# Fitting a nanobody to a SnoaL-like domain

A tryptophan on a helix marks this site, with acidic residues nearby and arginines on a neighbouring loop and strand. The target is a SnoaL-like domain-containing protein from Sphingomonadaceae, and the binder is a nanobody with three binding loops, CDR1 to CDR3. Every structure here is computed, and each gain or loss reflects a prediction rather than a measured affinity.

Target sequence: MDLEKRALAADLLHEFCWRADSGAGTGIAELFTDDATVATPHFRLAGREQIDAWFSERAKPGERTVRHLLSNLRFDEREDGTMEVTAYSMVTILLPTGEAARVAVGTSTDELVFEGGRALFARRQLDIAFEGRLPVDGGAA

Starting nanobody: EVQLVESGGGLVQTGDSLRLSCAASGSGVNILPMAWFRQAPGKQRELVARVGASGSTYYADFAKVRFTISRDTAKQTVYLQMSSLRPEDTAVYYCAVDDYWGLYWGQGTQVTVSS

Numbering runs sequentially along each chain, with no antibody scheme. Each design changes the current lead, initially the starting nanobody, and is compared with it.

## D99N

Problem: How does removing a negative charge from CDR3 with D99N fare?

Solution: The prediction is essentially unchanged, so the lead stays. Binder Asp99 forms a salt bridge with target Arg102, which neutral Asn99 only grazes. The bridge seems dispensable here, though a new one between binder Glu1 and target Arg133 may compensate.

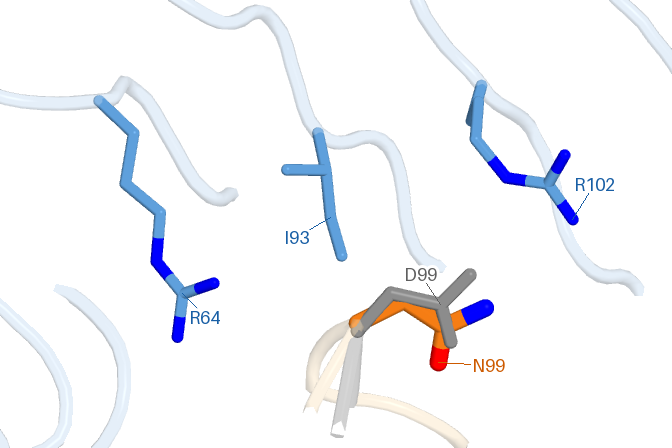
D99N beside target Arg64, Ile93 and Arg102, with the old side chain gray, the new one orange and target residues blue. Only one of the repeated predictions is pictured each time, with dashes for its possible hydrogen bonds; the description keeps to bonds found in a majority of the models.

## D99Q + W101K

Problem: What follows from D99Q + W101K, both in CDR3?

Solution: Neither a gain nor a loss is predicted, and the lead stands. Binder Gln99 touches target Arg102 without a salt bridge. Binder Trp101 covers a largely hydrophobic patch including target Val91, Ile93, Ala104 and Ile128, and hydrogen-bonds to Glu131. Lys101 still reaches Val91 and Ile128 and bonds to target Ser89, suggesting that the large ring is not essential.

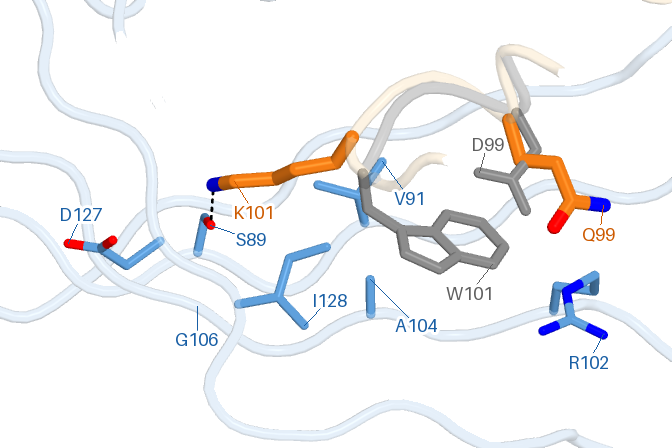
D99Q + W101K near target Ser89, Val91, Arg102 and Ile128.

## P33A + A53I

Problem: What does pairing P33A in CDR1 with A53I in CDR2 do?

Solution: It brings a predicted loss and is dropped. In the lead, binder Pro33 rests against target Arg58, while binder Ala53 makes a backbone hydrogen bond with target Glu57 and touches Ala59. Branched isoleucine might crowd that loop, but the variant has no reliable placement to confirm it.

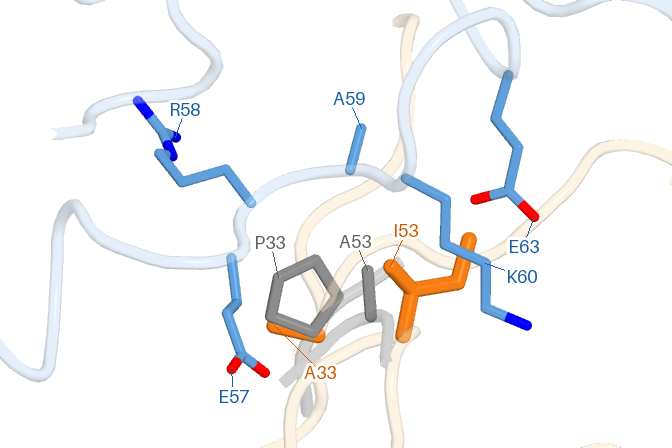
P33A + A53I overlaid on the earlier pose, near target Glu57, Arg58 and Ala59.

## W101E + L103W

Problem: How does CDR3 respond to W101E + L103W?

Solution: The prediction stays level, leaving the lead in place. Binder Glu101 retains only target Val91 from the tryptophan's patch. Binder Leu103 lies against target Phe43 and Trp54, whereas Trp103 meets Thr40 and Phe43. Position 101 again appears tolerant, although the changes could offset each other.

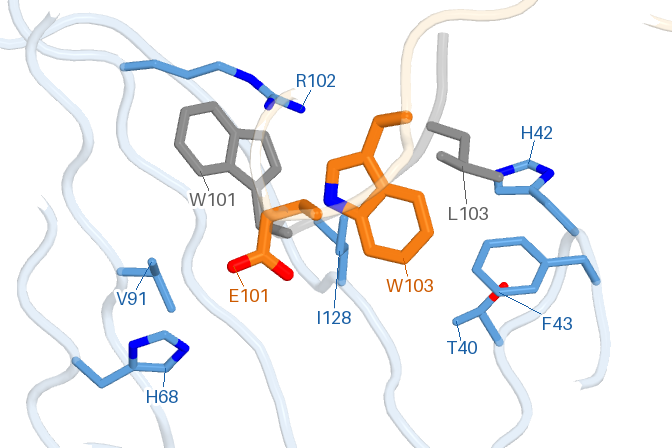
W101E + L103W near target Thr40, Phe43 and Val91.

## R50F + G52Y

Problem: What happens when R50F + G52Y puts aromatic rings into CDR2?

Solution: A loss is predicted, and the lead is kept. Binder Arg50 donates hydrogen bonds to the backbone of target Ala53, Trp54 and Ser56, which phenylalanine cannot do. Tyr52 also adds bulk where binder Gly52 skims target Glu57. Either could explain why no dependable pose emerges.

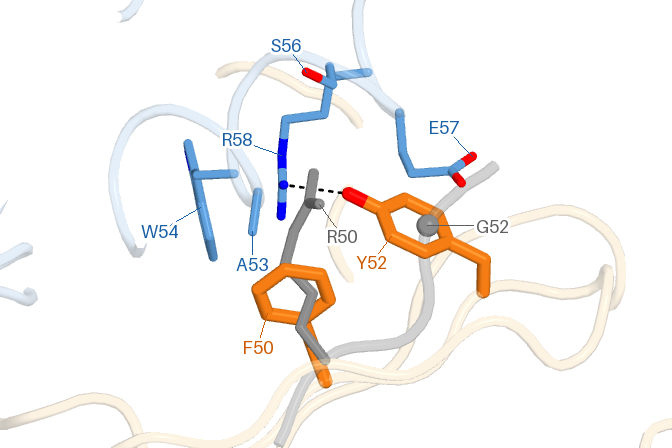
R50F + G52Y near target Ala53, Trp54, Ser56 and Glu57.

## G28L + R50Y

Problem: How does G28L in CDR1 combine with R50Y in CDR2?

Solution: The pair is set aside as a predicted loss, with its placement uncertain. Binder Gly28 only brushes target Leu95, whereas Arg50 is closely engaged. Tyrosine's hydroxyl probably cannot reproduce arginine's spread of backbone bonds, though Leu28 may share the blame.

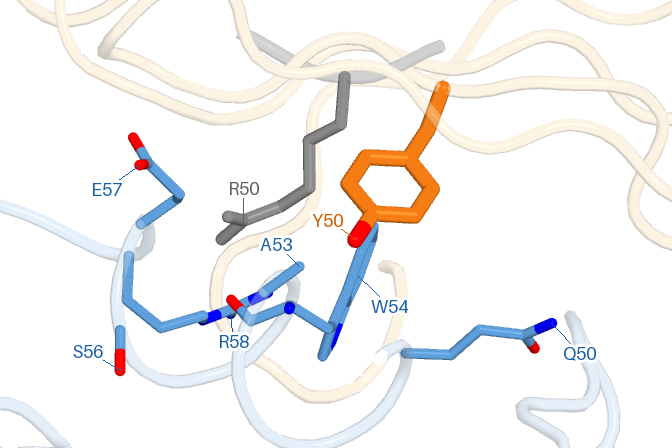
R50Y near target Ala53, Trp54, Ser56 and Arg58.

## G28N

Problem: What is the effect of G28N alone in CDR1?

Solution: This is a predicted gain and becomes the current lead. Binder Asn28 gives up glycine's faint touch on target Leu95 and makes no persistent contact of its own, so the contacts do not explain the result.

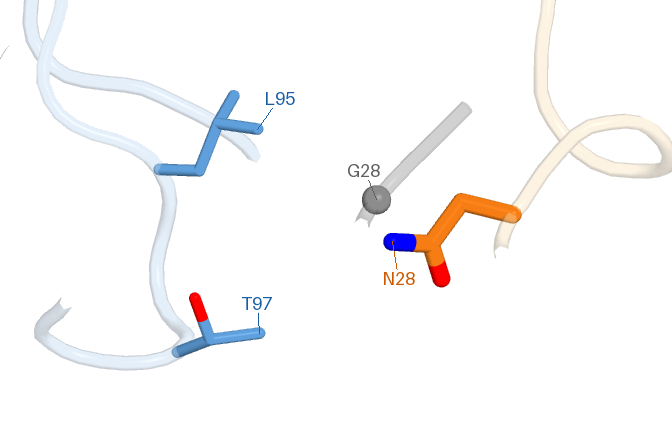
G28N near target Leu95 and Thr97.

## S56D + Y58W + L103I

Problem: How do S56D + Y58W in CDR2 fare with L103I in CDR3?

Solution: They give a predicted loss and are not kept. Binder Ser56 hydrogen-bonds to target Glu57; Asp56 instead sets one negative charge beside another, and the backbone bonds between CDR2 and Glu57 disappear. Binder Trp58 keeps tyrosine's contacts with target Gln50 and Ala53 but loses Glu49, while Ile103 preserves leucine's partners. Repulsion is the likeliest cause.

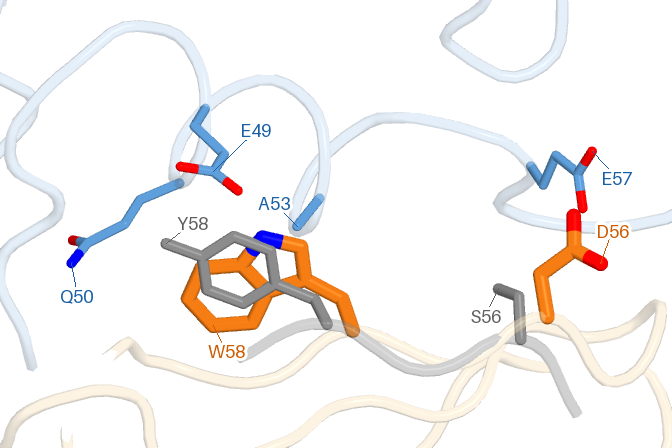
S56D and Y58W near target Glu49, Gln50, Ala53 and Glu57.

## P33T + Y58E

Problem: What comes of P33T in CDR1 with Y58E in CDR2?

Solution: The predicted loss is large, and the lead holds. No trustworthy pose is found. Binder Tyr58 lies along the target helix bearing Glu49 and Asp52, where another acid would plausibly be repelled. Thr33 also puts a polar group where proline meets target Arg58.

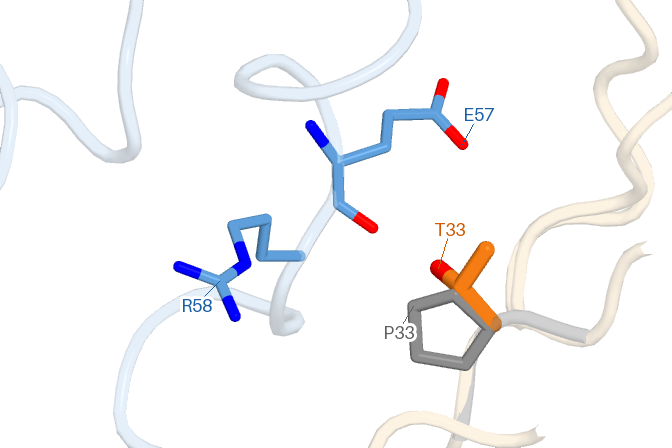
P33T overlaid on the earlier pose, near target Glu57 and Arg58.

## P33D + M34F + A53G

Problem: How do P33D + M34F in CDR1 work with A53G in CDR2?

Solution: A large predicted loss rules the set out, and its pose is unresolved. Binder Asp33 might be expected to pair with target Arg58, but target Glu57 is also close. Binder Met34 has no lasting target contact, so phenylalanine could act through the nanobody's own packing. Gly53 removes the methyl group beside the target loop. These effects cannot be separated.

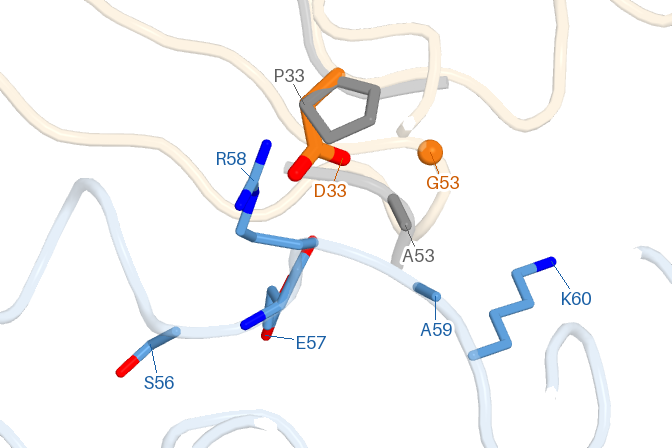
P33D and A53G overlaid on the earlier pose, near target Glu57, Arg58 and Ala59.

## P33D + A53Y + S54N

Problem: What if P33D in CDR1 accompanies A53Y + S54N in CDR2?

Solution: This too is discarded as a large predicted loss, with no convincing placement. Binder Ala53 and Ser54 both bond to target Glu57 through backbone atoms, a close approach that larger side chains may disturb. The recurrence of Asp33 suggests, without proving, that charge suits position 33 poorly.

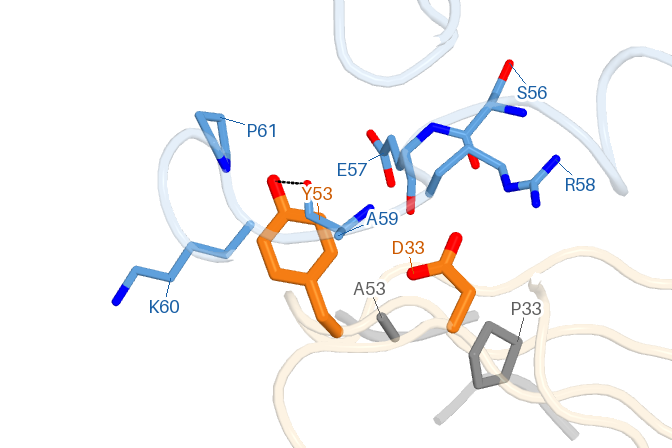
P33D and A53Y near target Glu57, Arg58, Ala59 and Lys60.

## I31Y + Y58A

Problem: How does I31Y in CDR1 fare alongside Y58A in CDR2?

Solution: The prediction shows a large loss, so the lead remains. Binder Ile31 just reaches target Glu63, and tyrosine adds bulk there. Binder Ala58 removes the ring lying on target Glu49, Gln50 and Ala53 and offers little in exchange. That may be the cost, but the pose is too uncertain to tell.

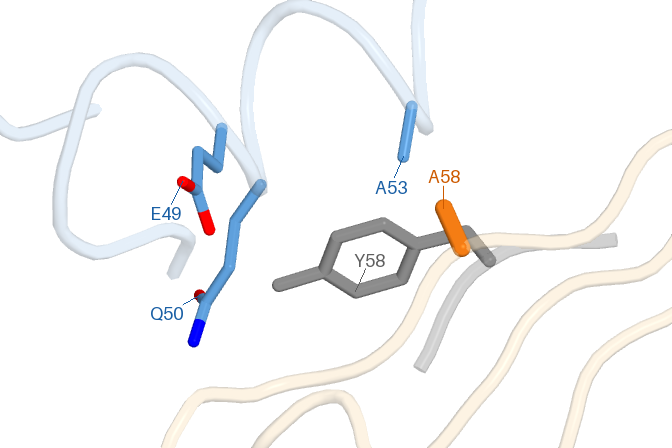
Y58A near target Glu49, Gln50 and Ala53.

## Y58R + Y100G

Problem: What results from Y58R in CDR2 and Y100G in CDR3?

Solution: A predicted gain makes this the current lead. Binder Arg58 keeps contact with target Ala53, adding a salt bridge to Asp52 and a hydrogen bond to Ser56. Binder Gly100 gives up tyrosine's packing on target Arg58, Arg64 and Ile93, but makes a backbone hydrogen bond to that Arg58. A positive charge plausibly suits the acidic helix, though neither change is tested alone.

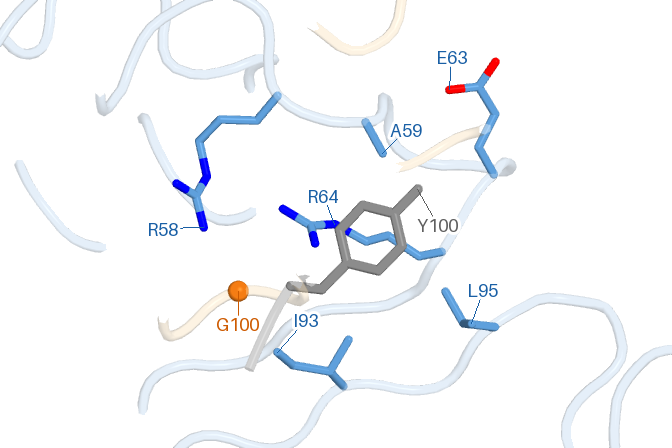
Y100G near target Arg58, Arg64 and Ile93.

## G102D

Problem: What does G102D alone do in CDR3?

Solution: It causes a large predicted loss and is rejected. Binder Gly102 has no regular target contact, yet replacing it leaves no credible pose. The loop may need glycine's flexibility or small size, or aspartate may be repelled by target Glu131.

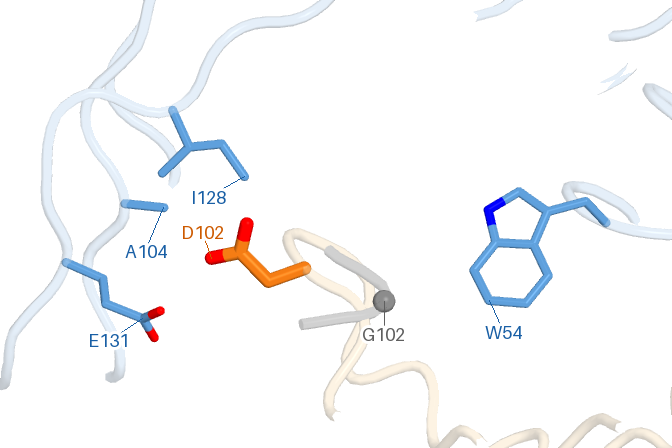
G102D overlaid on the earlier pose, near target Trp54, Ala104, Ile128 and Glu131.

## P33V + G52A + W101V

Problem: How does P33V + G52A + W101V, a change in each loop, turn out?

Solution: The trio takes over as the current lead with a predicted gain, and the pose shifts. Binder Val33 keeps proline's contact with target Arg58, and Ala52, like glycine, only skims the target loop. Val101 leaves tryptophan's patch for target Leu95 and Arg102, making a backbone bond to the latter. Binder Arg58 adds a salt bridge to target Glu57, and framework Leu47 meets target Trp54. The benefit may lie in this reseating as a whole.

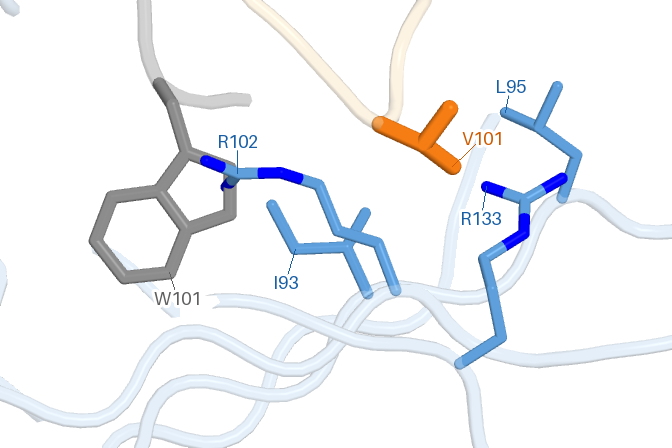
W101V near target Ile93, Leu95 and Arg102, with the old binder overlaid on the new pose.

## G100I

Problem: What happens when G100I adds a branched side chain to CDR3?

Solution: The outcome is a predicted loss, so glycine stays. Binder Ile100 packs against target Arg64, Val66 and Ile93, but glycine's backbone bond to Arg64 goes, as do that arginine's contacts with binder Leu32 and Asp98. The added packing apparently fails to repay the disruption.

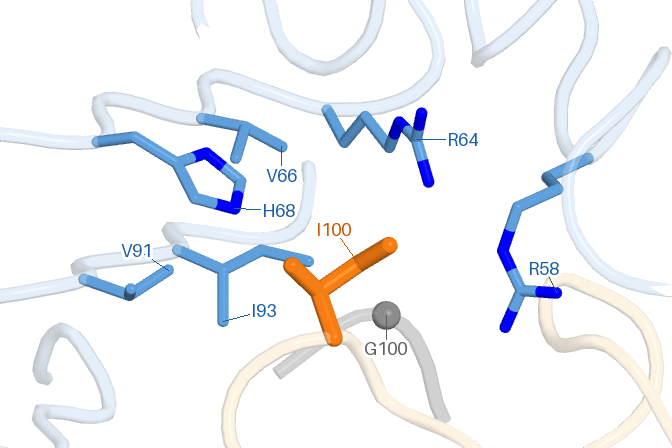
G100I near target Arg64, Val66 and Ile93, with the old binder overlaid on the new pose.

## A53G + D98Q

Problem: How does A53G in CDR2 pair with D98Q in CDR3?

Solution: Together they yield a predicted gain and become the current lead. Binder Gln98 trades aspartate's salt bridges with target Arg58 and Arg64 for a hydrogen bond to the former. Position 53 remains marginal, grazing target Arg58 instead of Glu63. Binder Val33 and Arg50 now press on target Trp54, which may outweigh the lost bridges. A53G also appeared in a large loss, so its value may depend on its companions.

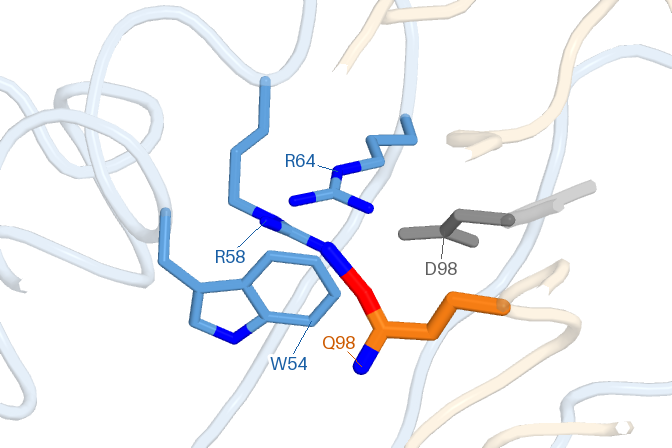
D98Q near target Trp54, Arg58 and Arg64.

## I31G + Q98D + D99N

Problem: What follows from I31G in CDR1 with Q98D + D99N in CDR3?

Solution: A predicted loss leaves the lead untouched. Binder Asp98 regains its salt bridge to target Arg58, but Asn99 loses the one to Arg102, and Gly31 gives up isoleucine's packing on Leu95. Binder Val101 also leaves target Ile128, and Gly102 loses a backbone bond to target Glu131. D99N alone made little difference earlier, which points tentatively to the other changes.

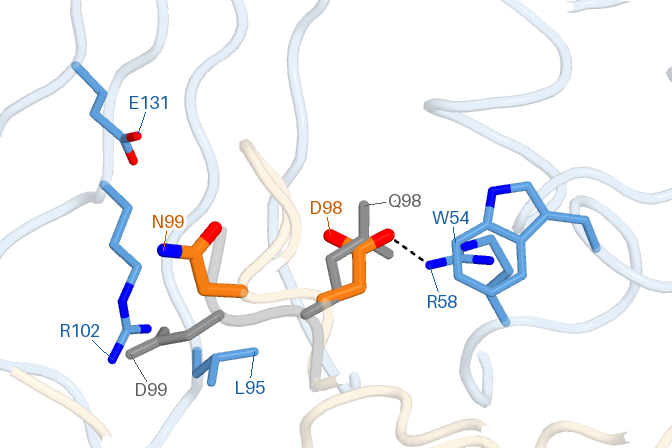
Q98D and D99N near target Trp54, Arg58 and Arg102.

## What this target favors

The best design carries G28N + P33V + G52A + A53G + Y58R + D98Q + Y100G + W101V. It shows a large predicted gain over the start, although its modelled interface is only moderately certain.

Final nanobody: EVQLVESGGGLVQTGDSLRLSCAASGSNVNILVMAWFRQAPGKQRELVARVAGSGSTRYADFAKVRFTISRDTAKQTVYLQMSSLRPEDTAVYYCAVQDGVGLYWGQGTQVTVSS

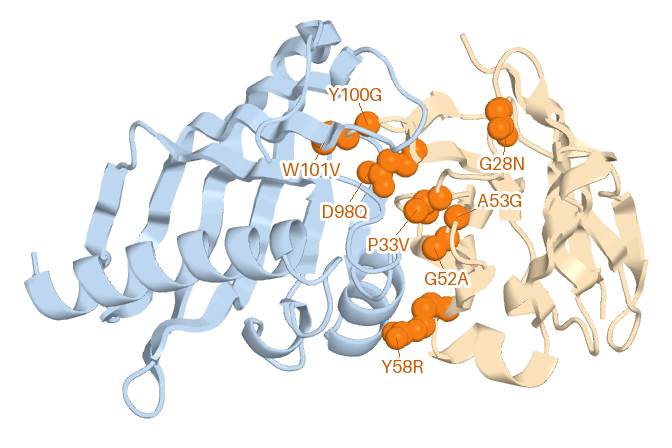
The final complex, with the target pale blue, the binder pale orange and the changed side chains as orange spheres.

The predictions favor hydrophobic cover for target Phe43 and Trp54, supplied by binder Val33 and Leu103 and framework Phe37, Leu47 and Trp105. Binder Val101 suffices for the patch at target Val91, Ala104 and Ile128, and Ile31 covers Leu95.

Along the acidic helix and the following loop, they favor hydrogen-bond donors and positive charge: binder Arg50 for the backbone, Ser56 for target Glu57, and Arg58 for target Asp52 and Glu57. Opposite the target's Arg58, neutral Gln98 serves well, while binder Asp99 pairs with target Arg102 but may be replaceable. Asn28 is favored for reasons the contacts leave unclear.

They also favor small residues at binder positions 52 and 53, and glycine at 100 and 102. The clearest things to avoid are Ile100 and Asp102, each tested alone. Acids at 33, 56 or 58, aromatics at 50 and bulk at 52 or 53 also accompany predicted losses, though always alongside other changes.